Q: The target is LysM domain-containing protein, from Flammeovirga, with the sequence MKHLLILFLTASLLFSSKTFATVESHEKVKNYTIISVILTVQYGDGYFQITRRLFKALHLPEKELTWKHVQYIKEMYNKKYDSYDLKVGNEITILKSEFIK
The starting binder is an antibody Fv, numbered sequentially along each chain (H: heavy, L: light): VH: QVQLVQSGAEVKETGESLNISCKVSGNSSTDSRDSWVRQMPGNGLEWMGRIKAEIDRTNYRPSFQGHVTISADKSTSTAYLQWRSLKASDTAMYYCARDQVDPYELLYKDRNSFIWGQGTMVTVSS VL: EIVMTQSPLTLPVTPGAPASISCRSSQSLEFFFSKDLLDWYLQKPGQSPQLLIYLASNRASGVPDRFSGSGSGTDFTLKISRVEAEDVGVYYCMQHRRGLDFGQGTRLEIK

Folding the sequences together gives this model.
Amino acid sequence: MKHLLILFLTASLLFSSKTFATVESHEKVKNYTIISVILTVQYGDGYFQITRRLFKALHLPEKELTWKHVQYIKEMYNKKYDSYDLKVGNEITILKSEFIK
Amino acid sequence: QVQLVQSGAEVKETGESLNISCKVSGNSSTDSRDSWVRQMPGNGLEWMGRIKAEIDRTNYRPSFQGHVTISADKSTSTAYLQWRSLKASDTAMYYCARDQVDPYELLYKDRNSFIWGQGTMVTVSS
Amino acid sequence: EIVMTQSPLTLPVTPGAPASISCRSSQSLEFFFSKDLLDWYLQKPGQSPQLLIYLASNRASGVPDRFSGSGSGTDFTLKISRVEAEDVGVYYCMQHRRGLDFGQGTRLEIK
């Protein structure tokens, strides 16, 4: 019982998700702010998991996540890397205003 | 401002090797992509291939695969186009172009296309 | 590889008259949010290509408002409302949805 609980907790800590979404706020010409999120690919990621992290970082309801959102992330990645193969450490930048249109 | 400066004109014979360069002056970008574009005399623009130095990936148009090598040196911000054995049909103007990866390019921004070098004329006689 | 087809290939125009150039792609260039990944370039005699229009309809910085782009999906048009002598050169459409491909070019000439 106690040894099993200790092993479970240590396993959970080894796989604990880190927030690999950095929100940047940019002021542009005129009176509006551009918000971007830098997303870093993590071990075990698929495009769905990356999209979920973006939703969390932007404080968007995860119940509103759709396949269009996932496909957008997938195509933005491919456009940067000329590949759909997710590699740990690769980064993409997503503009909030384009993502939530 | 970022500028792409290409190496000078070349006059070569068939079978010779050649290496032409494209150096970026000004601010460097860690996430840049460099393309080579051929323009044969009296003809249009033809994309040859692209290198993404940060991820060490090169993509070629199939018709150029195996005939040319595209490479880059990140430490000098220089891209290269190389032939091991020139053909007379390699006579052309060669442009380098840098695609600036800007997440805003799909939205509102003024920066959304290639920055072009001045061109390198290559003349190959038999 | 996406085949880009321009029409016409040679376009003689009287100064001050309008001009229209067509570009058709073998595949849709539409990206998300109704953006078409198609640009227009002008190559003036003896010069490197220069950007005119990006994302089908947006004028690049410094491009006169007599230039306009339109179209979506697979069919695109560049229009010049009043051709001027400085507009002489070869016009290219370029797709960047999947790799890069240029149209054959349209040579605009003053007649």
Everything said here about structure or binding is computed, not measured. The first round puts leucine in place of L:Phe33, in CDR-L1. The starting design is the parent, meaning the best design so far, and its modelled pose is too uncertain to say what Phe33 touches. Is the leucine variant predicted to outperform the parent at binding?

A: No, it is predicted to underperform, so the parent stays. The variant has no dependable pose either. Leucine gives up an aromatic ring, but no contacts are available to explain the result.

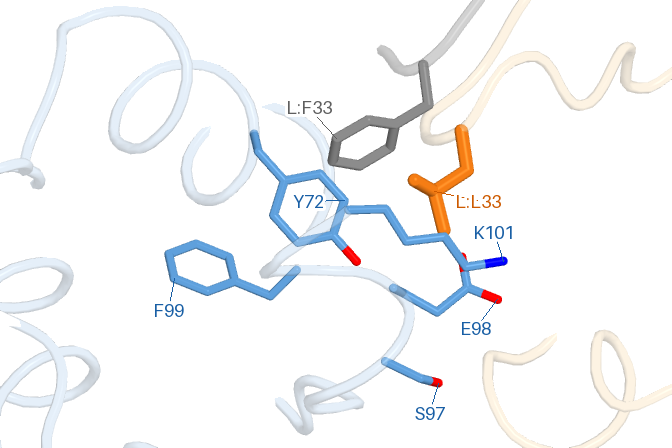
Leucine in place of L:Phe33, with the old side chain gray, the new one orange and target residues Tyr72, Ser97, Glu98, Phe99 and Lys101 blue. Here and below, any dashes link polar atoms that lie close in one sampled model; the text goes by what most predictions agree on, which may be fewer bonds.

Q: Next, arginine in place of H:Lys52, in CDR-H2. The parent's contacts here are still unknown. Is this replacement predicted to compromise recognition of the target?

A: Yes, recognition is predicted to be compromised, and the replacement is dropped. Both side chains are positively charged, and with no reliable pose for the variant, the reason stays open.

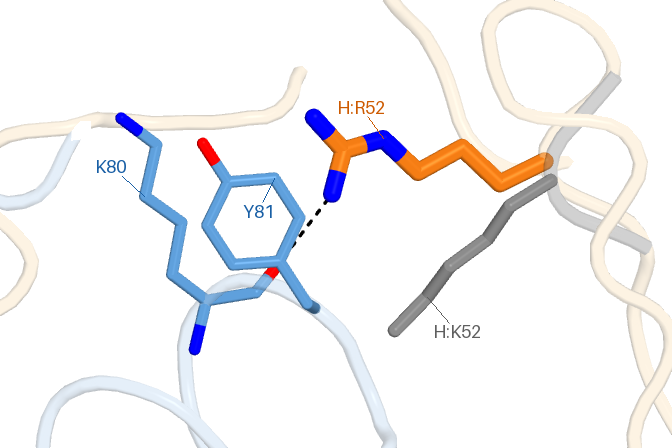
Arginine in place of H:Lys52, with the old binder laid onto the new pose, near target residues Lys80 and Tyr81.

Q: Now tryptophan in place of L:Arg98, in CDR-L3, again with no trustworthy contacts for the old residue. Would ordering it be predicted to give me a better binder than the parent?

A: No, a worse binder is predicted, and Arg98 stays. The change swaps a positive charge for a large aromatic ring, but the model doesn't place either well enough to say why that matters.

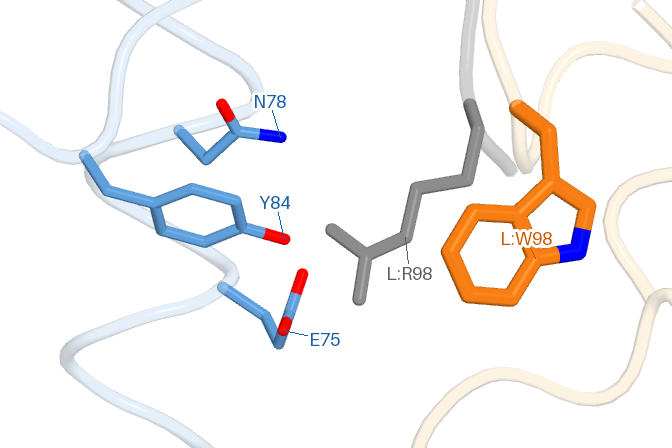
Tryptophan in place of L:Arg98, near target residues Glu75, Asn78 and Tyr84.

Q: This round makes two replacements in the heavy chain: arginine in place of Lys52 again, together with alanine in place of Tyr104, in CDR-H3. Neither old residue has a reliable modelled contact. Is the pair predicted to bind more tightly or more loosely than the parent?

A: More tightly, by prediction, and both replacements carry forward into a new parent. The pose is now clear enough to read. The side chain of H:Arg52 hydrogen-bonds to the backbone of the target's Lys80 and lies against Tyr81, while H:Ala104 sits against Thr93. Since Arg52 alone is predicted to be worse, the gain depends on Ala104 being present; perhaps the smaller side chain fits better there. Ala104 without Arg52 is untested, so the credit can't be divided.

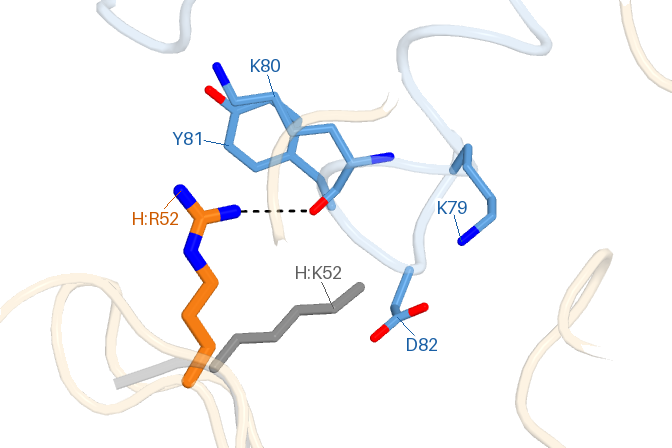
Arginine in place of H:Lys52, near target residues Lys79, Lys80, Tyr81 and Asp82.

Q: Phenylalanine in place of H:Arg57, in CDR-H2, comes next. In the parent, the Arg57 side chain hydrogen-bonds to the backbone of the target's Asp82. If I introduce phenylalanine, does predicted binding go down?

A: Yes, it is expected to drop, and Arg57 stays. The variant loses its dependable pose. Phenylalanine can't make that side-chain hydrogen bond, which probably contributes.

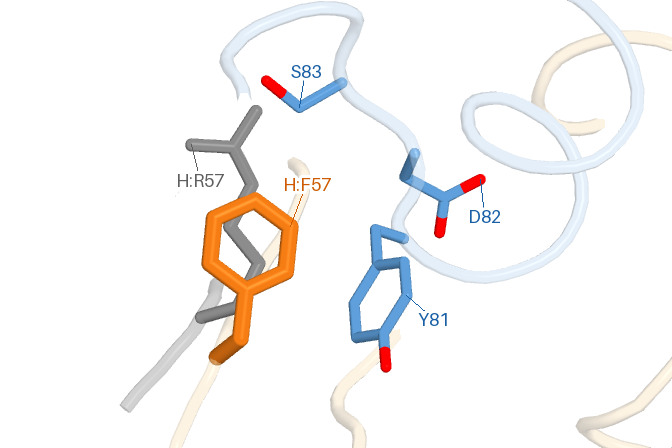
Phenylalanine in place of H:Arg57, near target residues Tyr81, Asp82 and Ser83.

Q: What about aspartate in place of H:Pro103, in CDR-H3? The proline nestles against the target's Met76, Lys79 and Lys80. Is the variant predicted to bind the target less well than the parent?

A: Yes, the prediction is for much weaker binding, and the proline is kept. No firm pose remains. Aspartate's negative charge might seem to suit the two lysines, so the likelier problem is the loss of a nonpolar surface.

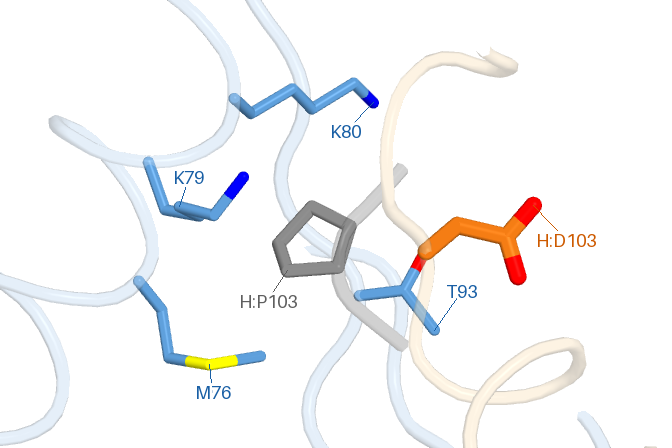
Aspartate in place of H:Pro103, with the variant laid onto the earlier design's pose, near target residues Met76, Lys79, Lys80 and Thr93.

Q: Then glycine in place of H:Ala104, the CDR-H3 residue that rests against the target's Thr93. Is the glycine variant predicted to outperform the parent?

A: No, it is predicted to underperform badly, and Ala104 stays. The pose becomes unreliable. Glycine lacks alanine's methyl group, so it loses a small nonpolar contact, and it also makes the loop more flexible; either could matter.

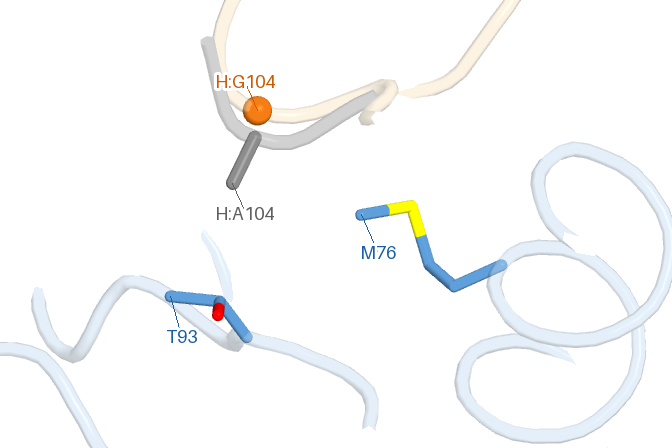
Glycine in place of H:Ala104, near target residues Met76 and Thr93.

Q: Next is threonine in place of H:Asp102, also in CDR-H3. The aspartate only grazes the target's Lys80 and Thr93. Does the replacement compromise predicted recognition?

A: Yes, severely, according to the prediction, so Asp102 remains. The model can't settle on a pose for the variant. Threonine has no negative charge to offer Lys80, a plausible reason, though such light contacts don't fully explain so large a fall.

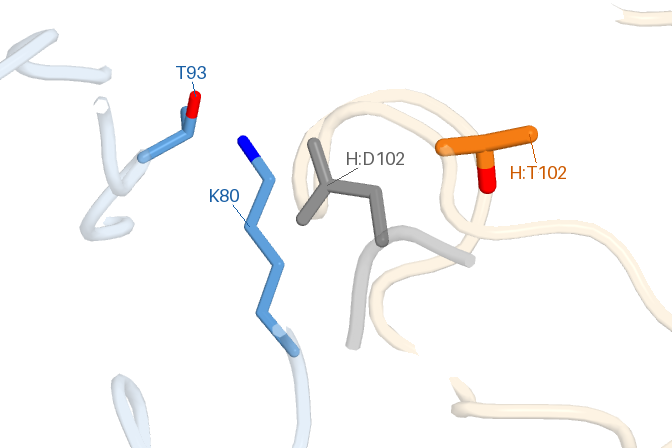
Threonine in place of H:Asp102, near target residues Lys80 and Thr93.

Q: Alanine in place of H:Val101, in CDR-H3, is next. Valine leans on the target's Lys80. Would ordering this variant be predicted to give me a better binder than the parent?

A: No, an equivalent binder is predicted, and the parent keeps its valine. Alanine makes only slight contact with Lys79 and Lys80, and H:Arg33 loses its hydrogen bond to the Lys80 backbone. The position seems to tolerate a smaller nonpolar side chain.

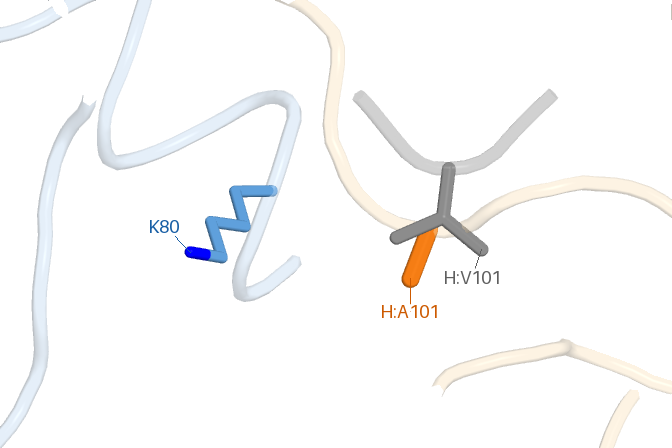
Alanine in place of H:Val101, near target residue Lys80.

Q: In the light chain, consider glutamate in place of Phe32, in CDR-L1. The phenylalanine covers the target's Tyr72 and Glu75. Is the variant expected to bind more tightly or more loosely than the parent?

A: Far more loosely, by prediction, and Phe32 stays. The variant has no clear pose. Glutamate removes an aromatic surface and brings a negative charge towards Glu75, which likely disfavors it.

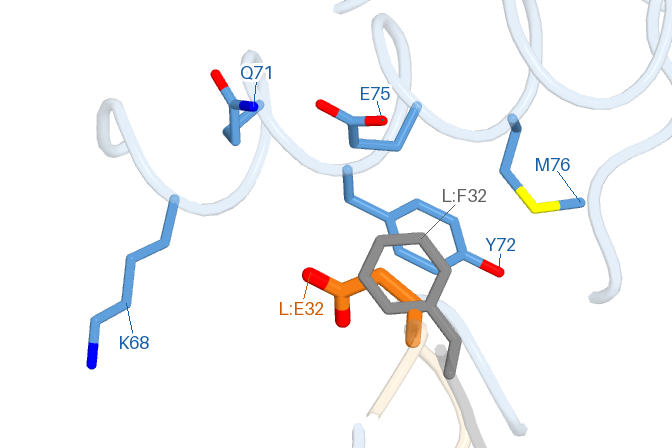
Glutamate in place of L:Phe32, near target residues Lys68, Gln71, Tyr72, Glu75 and Met76.

Q: Glutamate also replaces L:Leu37, in CDR-L1, in this round. The leucine lies against the target's Lys79. Does predicted binding go down?

A: Yes, it is expected to drop sharply, and the leucine is retained. No convincing pose survives. Glutamate could in principle attract Lys79, so the nonpolar contact appears to matter more here than an opposite charge.

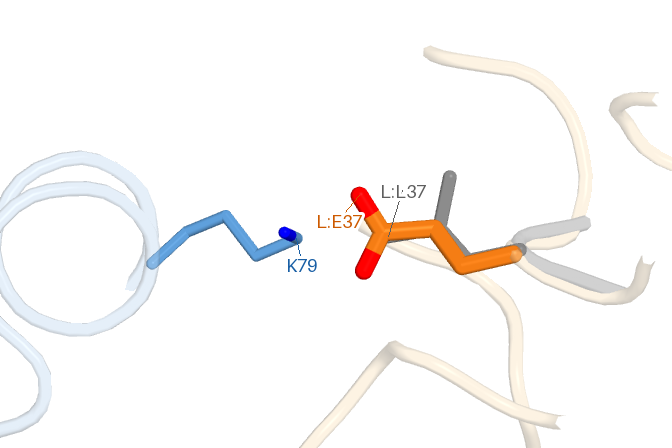
Glutamate in place of L:Leu37, with the variant laid onto the earlier design's pose, near target residue Lys79.

Q: Back in CDR-H3, arginine in place of H:Tyr108. The tyrosine hydrogen-bonds to the target's Glu27 and packs against Ile34 and Leu95. Is the arginine variant predicted to bind less well than the parent?

A: No, better binding is predicted, and Arg108 joins Arg52 and Ala104 in the new parent. Arginine forms a salt bridge with Glu27 and keeps the Ile34 contact, though the one with Leu95 goes. H:Asp102 also gains a hydrogen bond to Thr93. The positive charge facing Glu27 is the likely advantage.

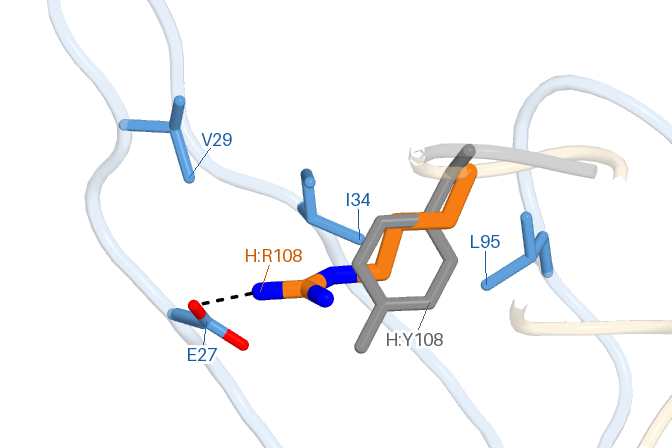
Arginine in place of H:Tyr108, near target residues Glu27, Val29, Ile34 and Leu95.

Q: Now threonine in place of L:Phe31, in CDR-L1. The phenylalanine spans the target's Glu75, Met76 and Lys79. Is the threonine variant predicted to outperform the parent?

A: No, it is predicted to fall far short, and Phe31 stays. The pose is no longer reliable. Threonine is smaller and more polar, so it probably can't supply the same nonpolar surface.

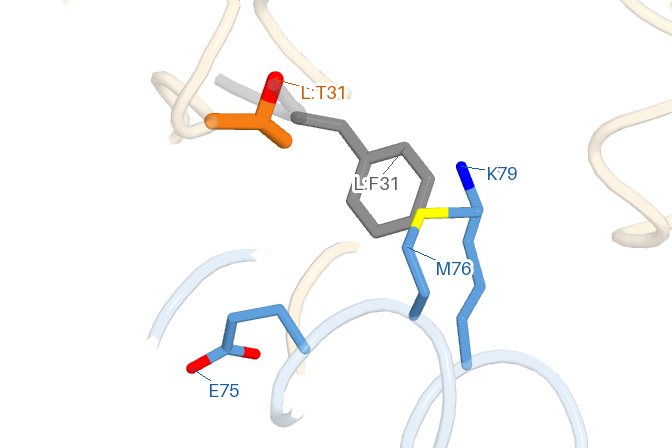
Threonine in place of L:Phe31, near target residues Glu75, Met76 and Lys79.

Q: The next round puts leucine in place of L:Phe31, with the same old contacts to Glu75, Met76 and Lys79. Does this compromise predicted recognition?

A: No, recognition is predicted to improve greatly, and Leu31 carries forward into a new parent. Leucine itself touches only Glu75, and L:Arg97 loses a salt bridge with that residue. Elsewhere, L:Phe32 and H:Leu106 now pack on Lys79, H:Arg57 packs on Asp82, and H:Arg33 and H:Arg50 no longer sit close to the like charge of Lys79. A smaller nonpolar side chain may allow this better arrangement, but the contacts don't prove it.

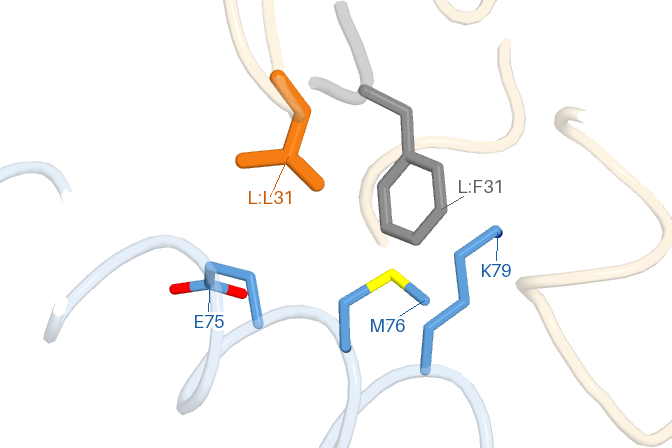
Leucine in place of L:Phe31, near target residues Glu75, Met76 and Lys79.

Q: Arginine in place of L:Lys35, in CDR-L1, follows. The lysine forms a salt bridge with the target's Glu98, despite the like charge of Lys101 nearby. Would ordering it be predicted to give me a better binder than the parent?

A: No, an equivalent binder is predicted, so Lys35 stays. Arginine keeps both the salt bridge and the unfavorable neighbor, consistent with the positive charge being what counts.

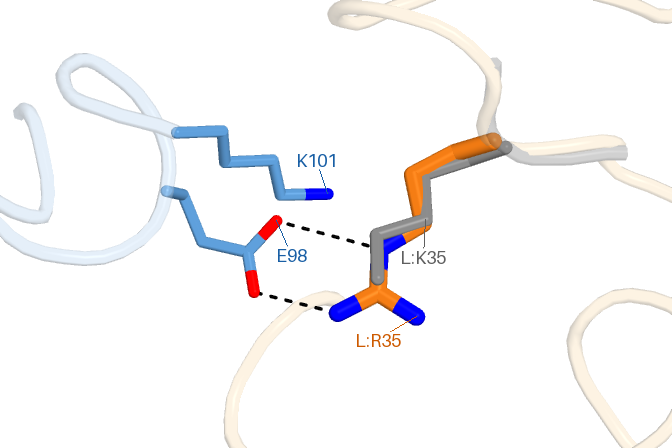
Arginine in place of L:Lys35, near target residues Glu98 and Lys101.

Q: This round pairs leucine in place of H:Arg57 with isoleucine in place of L:Leu37. Arg57 hydrogen-bonds to the Asp82 backbone and packs on that residue; Leu37 packs on Lys79. Is the pair predicted to bind more tightly or more loosely than the parent?

A: Much more loosely, by prediction, and neither replacement is kept. H:Leu57 only brushes Tyr81 and Asp82, and L:Ile37 has little contact with Lys79. H:Asp102 loses its salt bridge with Lys80, while L:Arg97 regains one with Glu75. Losing Arg57's polar contact may hurt, but the two changes can't be separated.

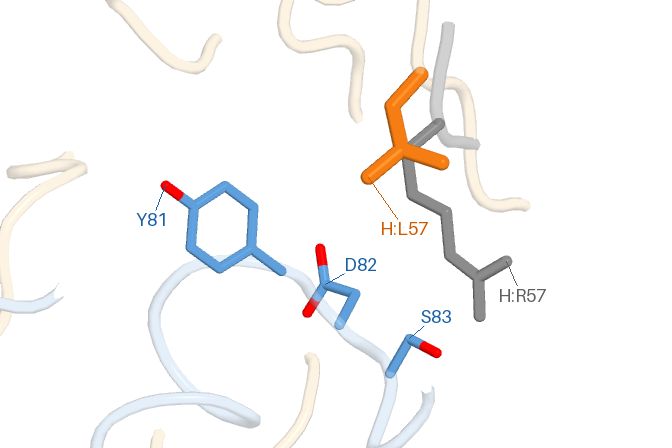
Leucine in place of H:Arg57, near target residues Tyr81, Asp82 and Ser83.

Q: Which design is predicted to be best overall, and what does it carry?

A: The parent from the L:Leu31 round, predicted to be far better than the start. It carries H:Arg52, H:Ala104, H:Arg108 and L:Leu31: VH: QVQLVQSGAEVKETGESLNISCKVSGNSSTDSRDSWVRQMPGNGLEWMGRIRAEIDRTNYRPSFQGHVTISADKSTSTAYLQWRSLKASDTAMYYCARDQVDPAELLRKDRNSFIWGQGTMVTVSS VL: EIVMTQSPLTLPVTPGAPASISCRSSQSLELFFSKDLLDWYLQKPGQSPQLLIYLASNRASGVPDRFSGSGSGTDFTLKISRVEAEDVGVYYCMQHRRGLDFGQGTRLEIK

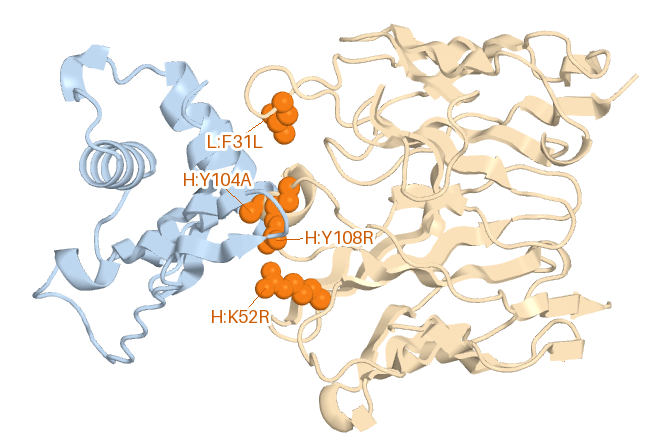
The whole final complex, with the target pale blue, the binder pale orange and the side chains that differ from the start shown as orange spheres.

Q: What does this target want from a binder?

A: The predictions favor a nonpolar surface combined with well-placed charges. Around the target's Tyr72, Glu75, Met76 and Lys79, they favor leucine at L:31, an aromatic at L:32 and leucine at L:37, with proline at H:103. Polar or acidic replacements tested at these positions are all predicted to be far worse, even beside lysines. L:Phe33 also packs here in the final model, and leucine is predicted to be worse there, though that was tested only in the start.

Charge helps where it has a partner: H:Arg108 with Glu27, L:Lys35 or arginine with Glu98, and H:Asp102 with Lys80. H:Arg33 and H:Arg50 pair with Asp82 in the model, but neither was varied. Arginine is favored at H:57, where phenylalanine is predicted to be worse; leucine's failure there is clouded by its partner change.

H:104 favors alanine over glycine, and its advantage over tyrosine was seen only alongside H:Arg52. H:101 is forgiving, at least between valine and alanine. By these predictions, the things to avoid are polar side chains on the nonpolar patch, a negative charge near Glu75, and the loss of arginine at H:57.